Swapping side chains in a minibinder against a DUF1990 protein

The target is a DUF1990 domain-containing protein from Amycolatopsis.

Target sequence: MSATTEPPGNGSRSLLDHYAPECDFGFTEHQLVAAPARVTYLTVGQLRSAHLRSPVLGALTWARGLPVRLRPDQATPAFEELLLGARWVLLGERPGREIALGAAGRFWTPEPTWQPVTAAEFACYARPRTGTVALSFAVLPYERDQSVLTFETRLTVRDPVARRWAEAYWGAIKPAARLIARQILHAINDEATGRRARR

Starting binder: MSFAERALDYALKYGDDEELRDRYLNLYLSLAFRKGDRGKPEKLLKALEKIKKNDPKNFKRYLDKVKFLVKNDPDFDPSFFDRF

Folding the sequences together gives this model.
């Protein structure tokens, strides 16, 4: 969980602390990257540039090469379908440090629906029978020529009845979602270290 | 030295840079909690006490992050937080 924040307001430390401060569910995964923080962050930015609508889609594209080798049955895990299907909006970016994306919809059902949302309305989004998903990549220097890359996701479902269903959904998929996040981080690490070597 | 312990060392090293200290302290909590503190709460207690000493004005925010991390963990004793 990243705690450092841009100063958008009093006391907020990270982009997700600003956009999803009272989330109901989530997790954080960390990956030690054998590249300096600037290289690691540029690699995350390259994913965004290559996939104009979503850097998450770019990261999954890179990771799919690796997961395809690990998943002969072709079943698509629910969290991967969430990442691919959501209508992501850029919540914000602190260059060299973190980037955050958000989406709003009913994601805990077999046929997820997604609604448009703006960054301005995201933190206060409270439509019935919907929730928000926020995610971020954050990079922190580590040792001489390494960095820590962090994936964090936060899910907020303010409707109490919907939240019970979202809780059951999340309980079922969270272990696989953490694995998918690790695969995404590994793919970014592989690219960042290969990119560093090409320099 | 472990990944988590190195993060704490970096936080202490950058004590004058509030932003960087905060980022390393949060990394420390995230790593240390995941690896050891469920069954050995003394490491988590020691970590929170070090954070309180090093960043007392922001301590409540770190404590709240730990509460978030364990709020759906049936194996974590919520009375742990009574000491703070």
């Amino acid at each position: 969980m990243s705690a450092t924040t841009e100063p958008p307001g009093n006391g907020s430390r990270s982009l997700l602390d600003h956009y999803a401060p009272e989330c109901d569910f989530g997790f954080t995964e960390h990956q030690l990257v054998a590249a300096p923080a600037r290289v690691t962050y540029l690699t995350v930015g390259q994913l965004r540039s290559a996939h104009l609508r979503s850097p998450v889609l770019g990261a999954l594209t890179w990771a799919r090469g690796l997961p395809v080798r690990l998943r002969p049955d072709q079943a698509t895990p629910a969290f991967e379908e969430l990442l691919l299907g959501a209508r992501w909006v850029l919540l914000g970016e602190r260059p060299g440090r973190e980037i955050a994306l958000g989406a709003a919809g009913r994601f805990w059902t077999p046929e997820p629906t997604w609604q448009p949302v703006t960054a301005a309305e995201f933190a206060c989004y409270a439509r019935p029978r919907t929730g928000t998903v926020a995610l971020s990549f954050a990079v922190l220097p580590y040792e001489r020529d390494q960095s820590v890359l962090t994936f964090e996701t936060r899910l907020t479902v303010r409707d109490p009845v919907a939240r019970r269903w979202a809780e059951a959904y999340w309980g079922a998929i969270k272990p696989a979602a953490r694995l998918i996040a690790r695969q995404i981080l590994h793919a970014i690490n592989d690219e960042a270290t290969g990119r560093r070597a090409r320099r | 030295m472990s990944f988590a312990e190195r993060a704490l060392d970096y936080a202490l090293k950058y004590g004058d840079d509030e932003e960087l200290r905060d980022r390393y302290l949060n990394l420390y909590l995230s790593l240390a909690f995941r690896k050891g503190d469920r069954g050995k709460p003394e490491k988590l207690l020691k970590a929170l006490e070090k954070i309180k000493k090093n960043d007392p004005k922001n301590f409540k925010r770190y404590l709240d992050k730990v509460k978030f991390l364990v709020k759906n963990d049936p194996d974590f004793d919520p009375s742990f937080f009574d000491r703070f």

All structures and changes in binding described here were computed, not measured.

Trial 1. The binder received R to Q at position 34 and N to Q at position 72, and ranked higher in the prediction. R34, in helix 2, had only grazed the target, whereas Q34 hydrogen-bonded to the backbone of target T28. In helix 4, the longer Q72 lay against target F25 and G26 and hydrogen-bonded to the G26 backbone. Glutamine's amide suits exposed strand backbone, so either swap may have helped. Both were kept.

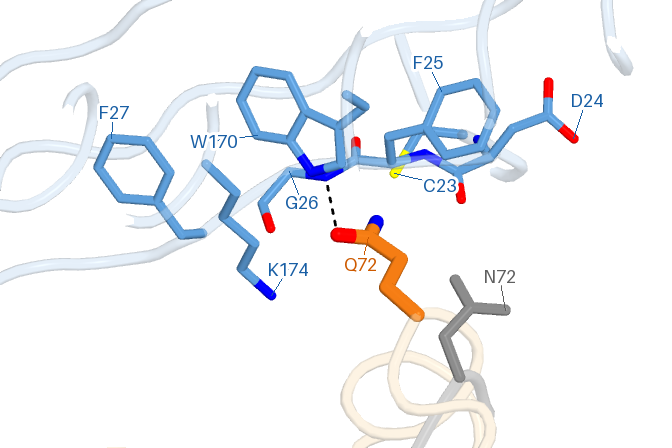
N to Q at position 72 near target F25 and G26, with the old side chain gray, the new one orange and target residues blue. Here and below, any dashes link polar atoms that lie close in one sampled model; the text follows the consensus of the predictions, so the two can differ.

Trial 2. With R to H at position 23 and A to G at position 32, the design came out far behind the best design so far, and could not be placed reliably on the target. Binder R23 had rested against target R97 and L140 and hydrogen-bonded to the V139 backbone. Histidine probably lacked that reach, although glycine could also have loosened helix 2.

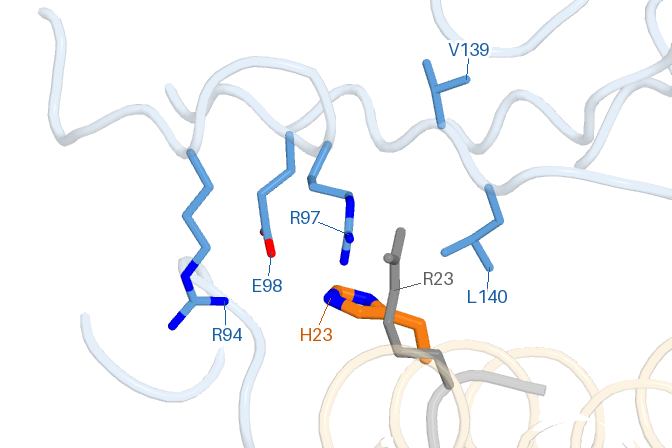
R to H at position 23, near target R97, V139 and L140.

Trial 3. Three swaps, R to V at position 6, R to F at position 23 and L to M at position 27, ranked far lower. No dependable complex emerged. Valine could not keep binder R6's salt bridge to target E143, nor phenylalanine R23's side-chain hydrogen bond. L27's fit against target H30, L140 and V148 was also at stake, so the cause remained open.

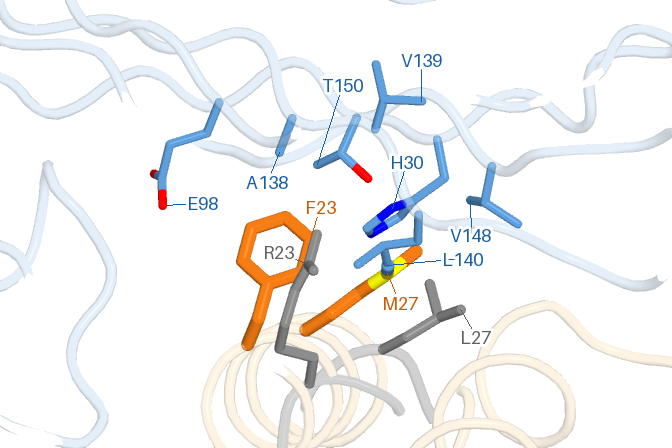
R to F at position 23 and L to M at position 27, near target H30, V139, L140 and V148.

Trial 4. Combining E to R at position 19, L to V at position 27 and L to N at position 31 gave what was expected to be a much weaker binder. Its placement was uncertain. Binder E19 had formed a salt bridge with target R97, which arginine would tend to repel. The other swaps reduced the hydrophobic surface available to target H30. Both were discarded along with the charge reversal.

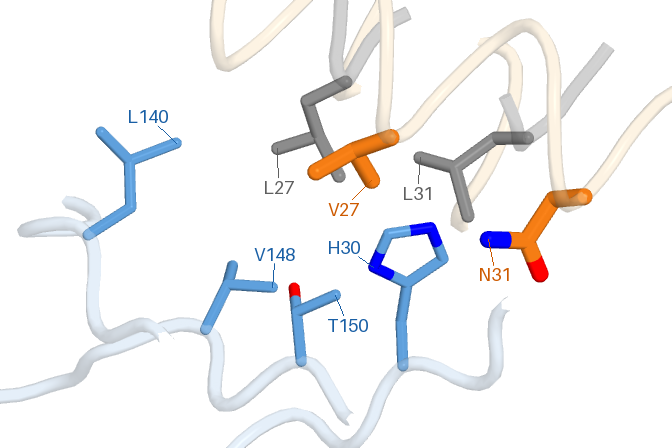
L to V at position 27 and L to N at position 31, near target H30, L140 and V148.

Trial 5. D to E at position 22 and Q to R at position 34 put the design far behind in the prediction. The binder's new glutamate merely brushed target S12. R34 traded the hydrogen bond to target T28 for a salt bridge with E29, but sat near the like charge of R178, while binder Q72 lost its packing against target G26. These changes may have contributed, though neither swap was tested alone.

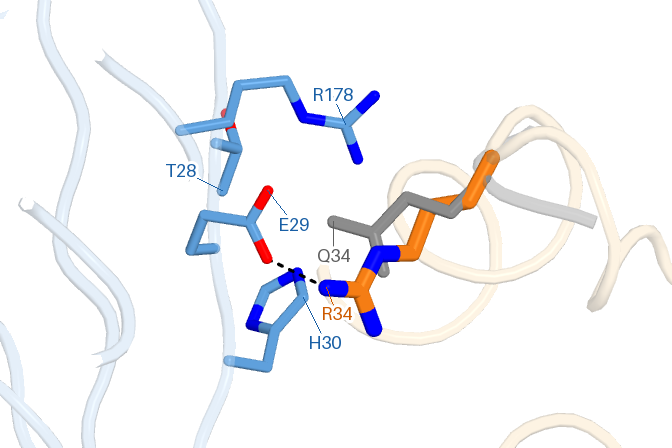
Q to R at position 34, near target T28, E29 and R178.

Trial 6. The next design carried L to T at position 31 and Q to V at position 34. It ranked far lower, with no trustworthy binding arrangement. Threonine offered less surface to target H30, and valine's side chain could not hydrogen-bond to T28. Both branch close to the backbone, which may also have destabilized the binder's helix 2.

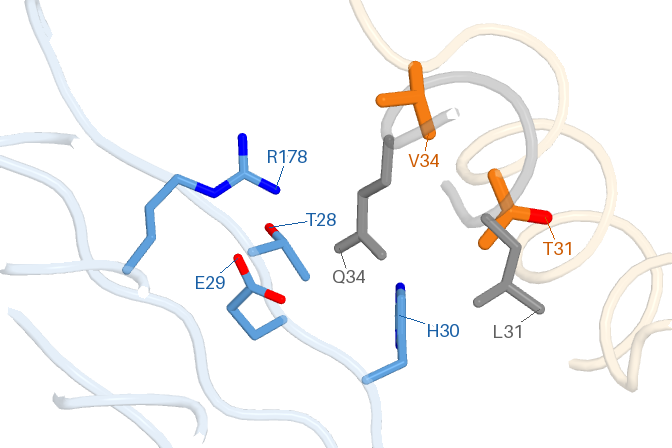
L to T at position 31 and Q to V at position 34, near target T28 and H30.

Trial 7. After F to Y at position 3, Q to T at position 34 and F to W at position 68, a much weaker binder was expected. The complex was too uncertain to read. Binder F3 had nestled against target L32, Y142 and V148, and F68 against C23 and R154. Larger rings might have crowded these sites, or threonine might have fallen short of target T28.

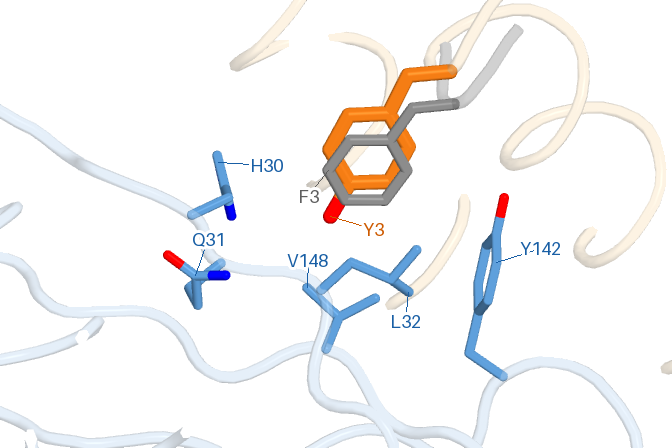
F to Y at position 3, near target L32, Y142 and V148.

Trial 8. L to M at position 27 and L to M at position 31 came out far behind in the prediction. Both methionines still touched target H30, and M27 retained V148 but lost L140. Binder Y10 and R23 also lost packing against target E143 and R97, respectively. Hydrophobicity alone seemed insufficient here: leucine's branched shape may have fitted better than a flexible chain.

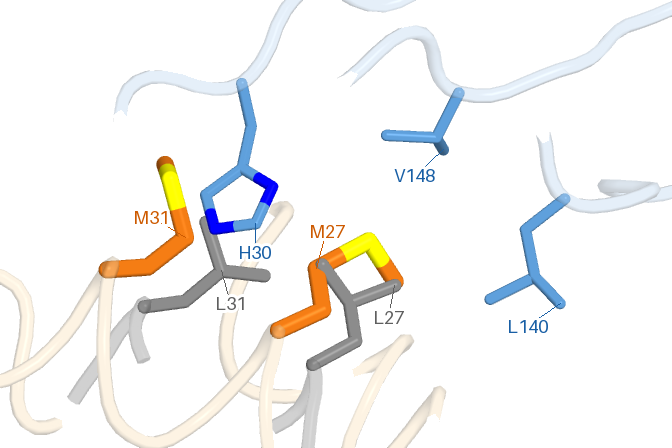
L to M at positions 27 and 31, near target H30, L140 and V148.

Trial 9. The swaps were F to Y at position 3, Y to V at position 10 and K to W at position 71, and the design ranked far lower. Binder Y3 kept target Y142 and V148 but lost L32, while W71 gained contact with D24. Y10 had lain against target Y142 and E143 and hydrogen-bonded to the latter's side chain and backbone. The small V10 made no lasting contact, the likeliest source of the decline.

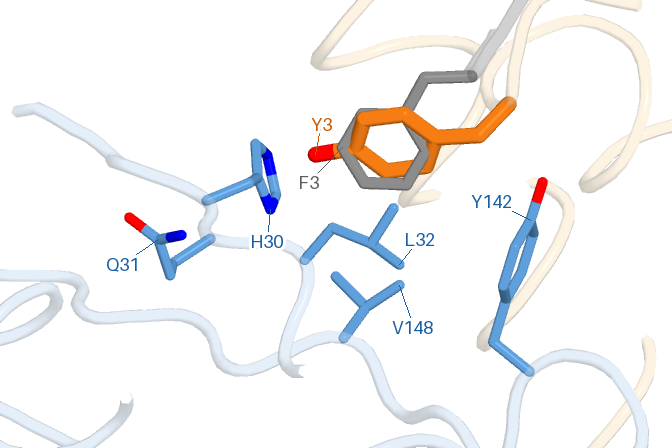
F to Y at position 3, beside target L32, Y142 and V148.

Trial 10. F to L at position 3, L to Y at position 8 and P to G at position 74 yielded what was expected to be a stronger binder. L3 still met target Y142 and V148, though not L32, and positions 8 and 74 had no steady contact before or after. However, binder D73 gained salt bridges to target K174 and R178. Replacing the adjacent proline may have freed it to reach them. All three swaps entered the best design so far.

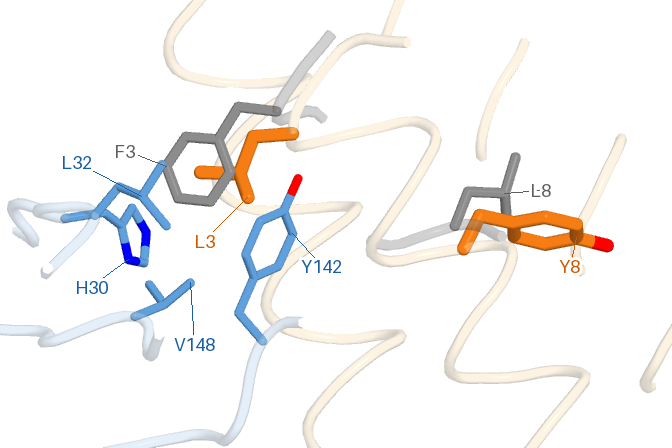
F to L at position 3 and L to Y at position 8, with target L32, Y142 and V148.

Trial 11. With K to E at position 65 and Q to E at position 72, the binder ranked lower. E72 gained a salt bridge to target K174 and a hydrogen bond to W170. But K65's salt bridge to target D17 gave way to a meeting of negative charges, which plausibly outweighed those gains.

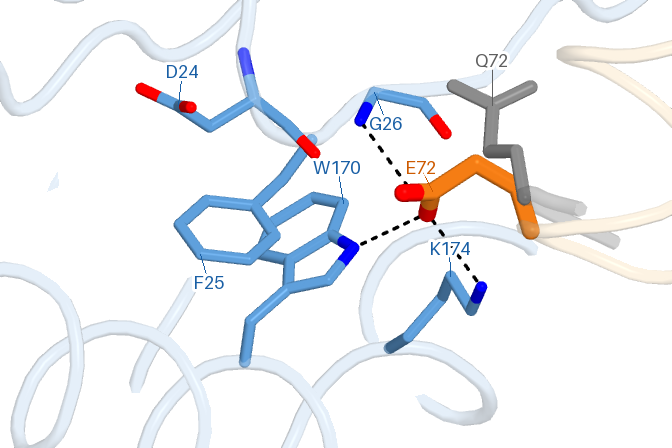
Q to E at position 72 near target G26, W170 and K174, with the old binder overlaid on the new pose.

Trial 12. R to W at position 6 and L to Q at position 31 came out behind in the prediction. The binder shifted on the target. W6 spread across target P141, Y142 and E143 but lacked arginine's salt bridge, and Q31 no longer held H30. Binder Y10 also lost its hydrogen bonds to target E143, suggesting that the bulky ring poorly replaced the polar network.

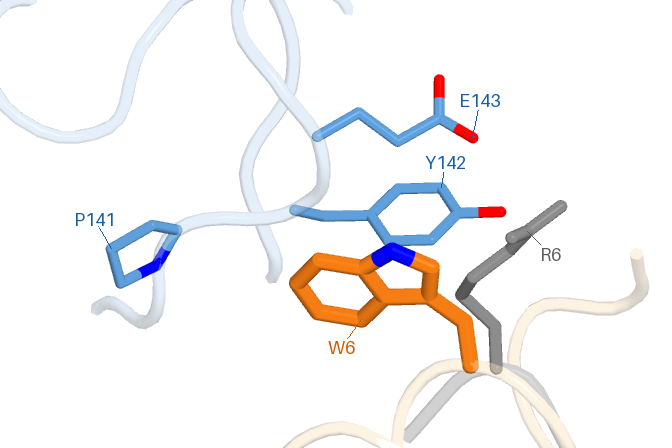
R to W at position 6, near target P141, Y142 and E143.

Trial 13. The pair K to R at position 50 and F to K at position 68 ranked higher. Position 50, in helix 3, stayed out of the interface. Binder K68 exchanged phenylalanine's contacts with target C23 and R154 for a salt bridge to E22, and D73 settled against target G26. Matching the charge of this acidic loop was the likelier benefit. Both swaps were carried forward.

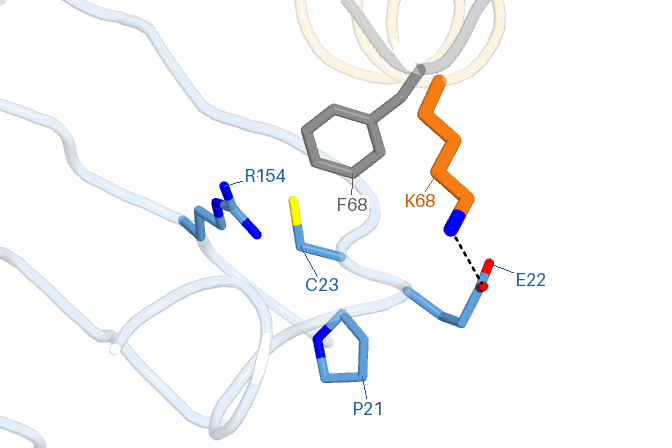
F to K at position 68, near target E22, C23 and R154.

Trial 14. E to M at position 19, Y to R at position 24 and Q to L at position 72 were expected to make a weaker binder. M19 touched target R97 without a salt bridge, R24 preserved tyrosine's contacts with target L140 and P141, and L72 lay against target C23 and F25 without the hydrogen bond to G26. Binder K68's bridge to target E22 also disappeared. Lost charge pairing may explain the decline.

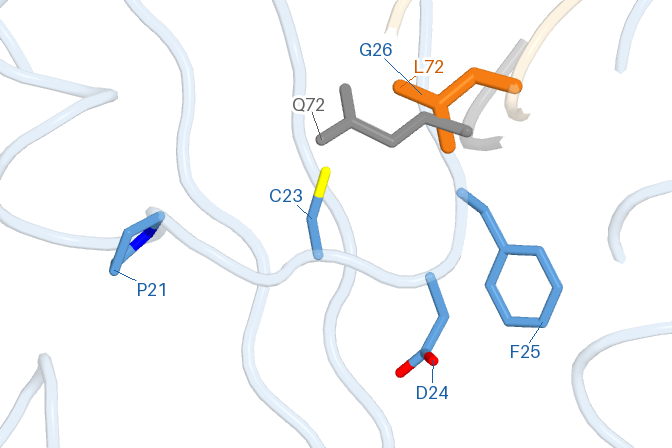
Q to L at position 72, near target C23, F25 and G26.

Trial 15. R to V at position 23 and R to K at position 61 left the design far behind in the prediction, without a credible docked structure. Binder R61 had made no steady contact, so suspicion fell on position 23. Like histidine and phenylalanine, valine probably could not reproduce arginine's long reach to the backbone of target V139.

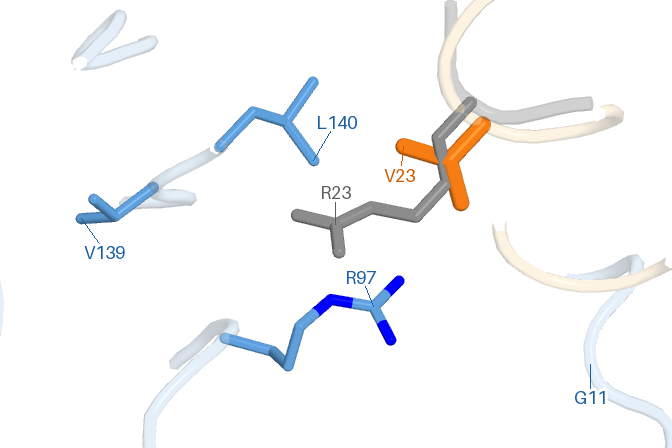
R to V at position 23, near target R97, V139 and L140.

Trial 16. With Y to F at position 10, Q to R at position 34 and F68's replacement, K to M at position 68, the design ranked about level and was not adopted. Binder F10 still lay against target Y142 and E143, without hydrogen bonds. R34 had no lasting contact, and M68 traded target E22 for R154. The contacts did not explain why these losses cost so little, but they showed that none of the lost bonds was indispensable.

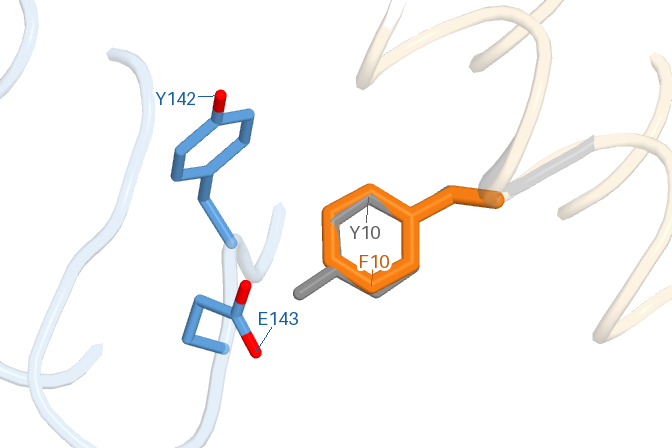
Y to F at position 10, near target Y142 and E143.

The best design overall came from trial 13 and retained the swaps of trials 1 and 10. It ranked far higher than the start, with a confidently modelled interface.

Final binder: MSLAERAYDYALKYGDDEELRDRYLNLYLSLAFQKGDRGKPEKLLKALERIKKNDPKNFKRYLDKVKKLVKQDGDFDPSFFDRF

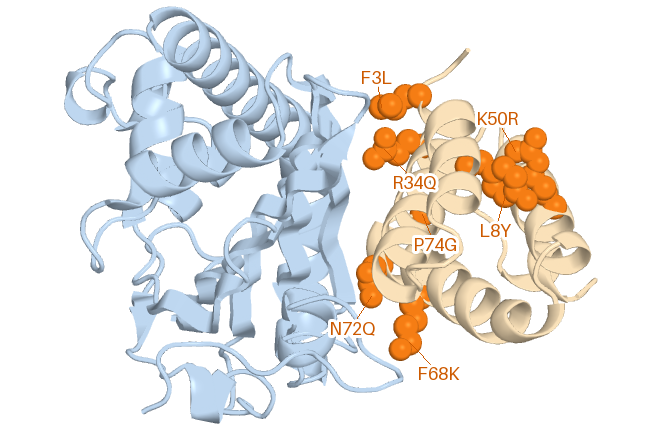
The final complex, with the target pale blue, the binder pale orange and side chains that differ from the start as orange spheres.

For this target, the predictions favor leucines at binder positions 27 and 31 over the surface formed by target H30, L140 and V148, with arginine at 23 reaching the V139 backbone. At target Y142 and E143, they favor leucine at 3, arginine at 6 and an aromatic ring at 10, whose hydroxyl appears optional. Glutamines at 34 and 72 suit the strand around target G26 and T28. Complementary charges complete the interface: binder E19 with target R97, K65 with D17, K68 with E22, and D73 with K174 and R178.

The predictions argue against replacing R23 or the two central leucines, shrinking position 10, and reversing the charge at 19 or 65. Because every trial combined swaps, these preferences for individual positions remain inferences.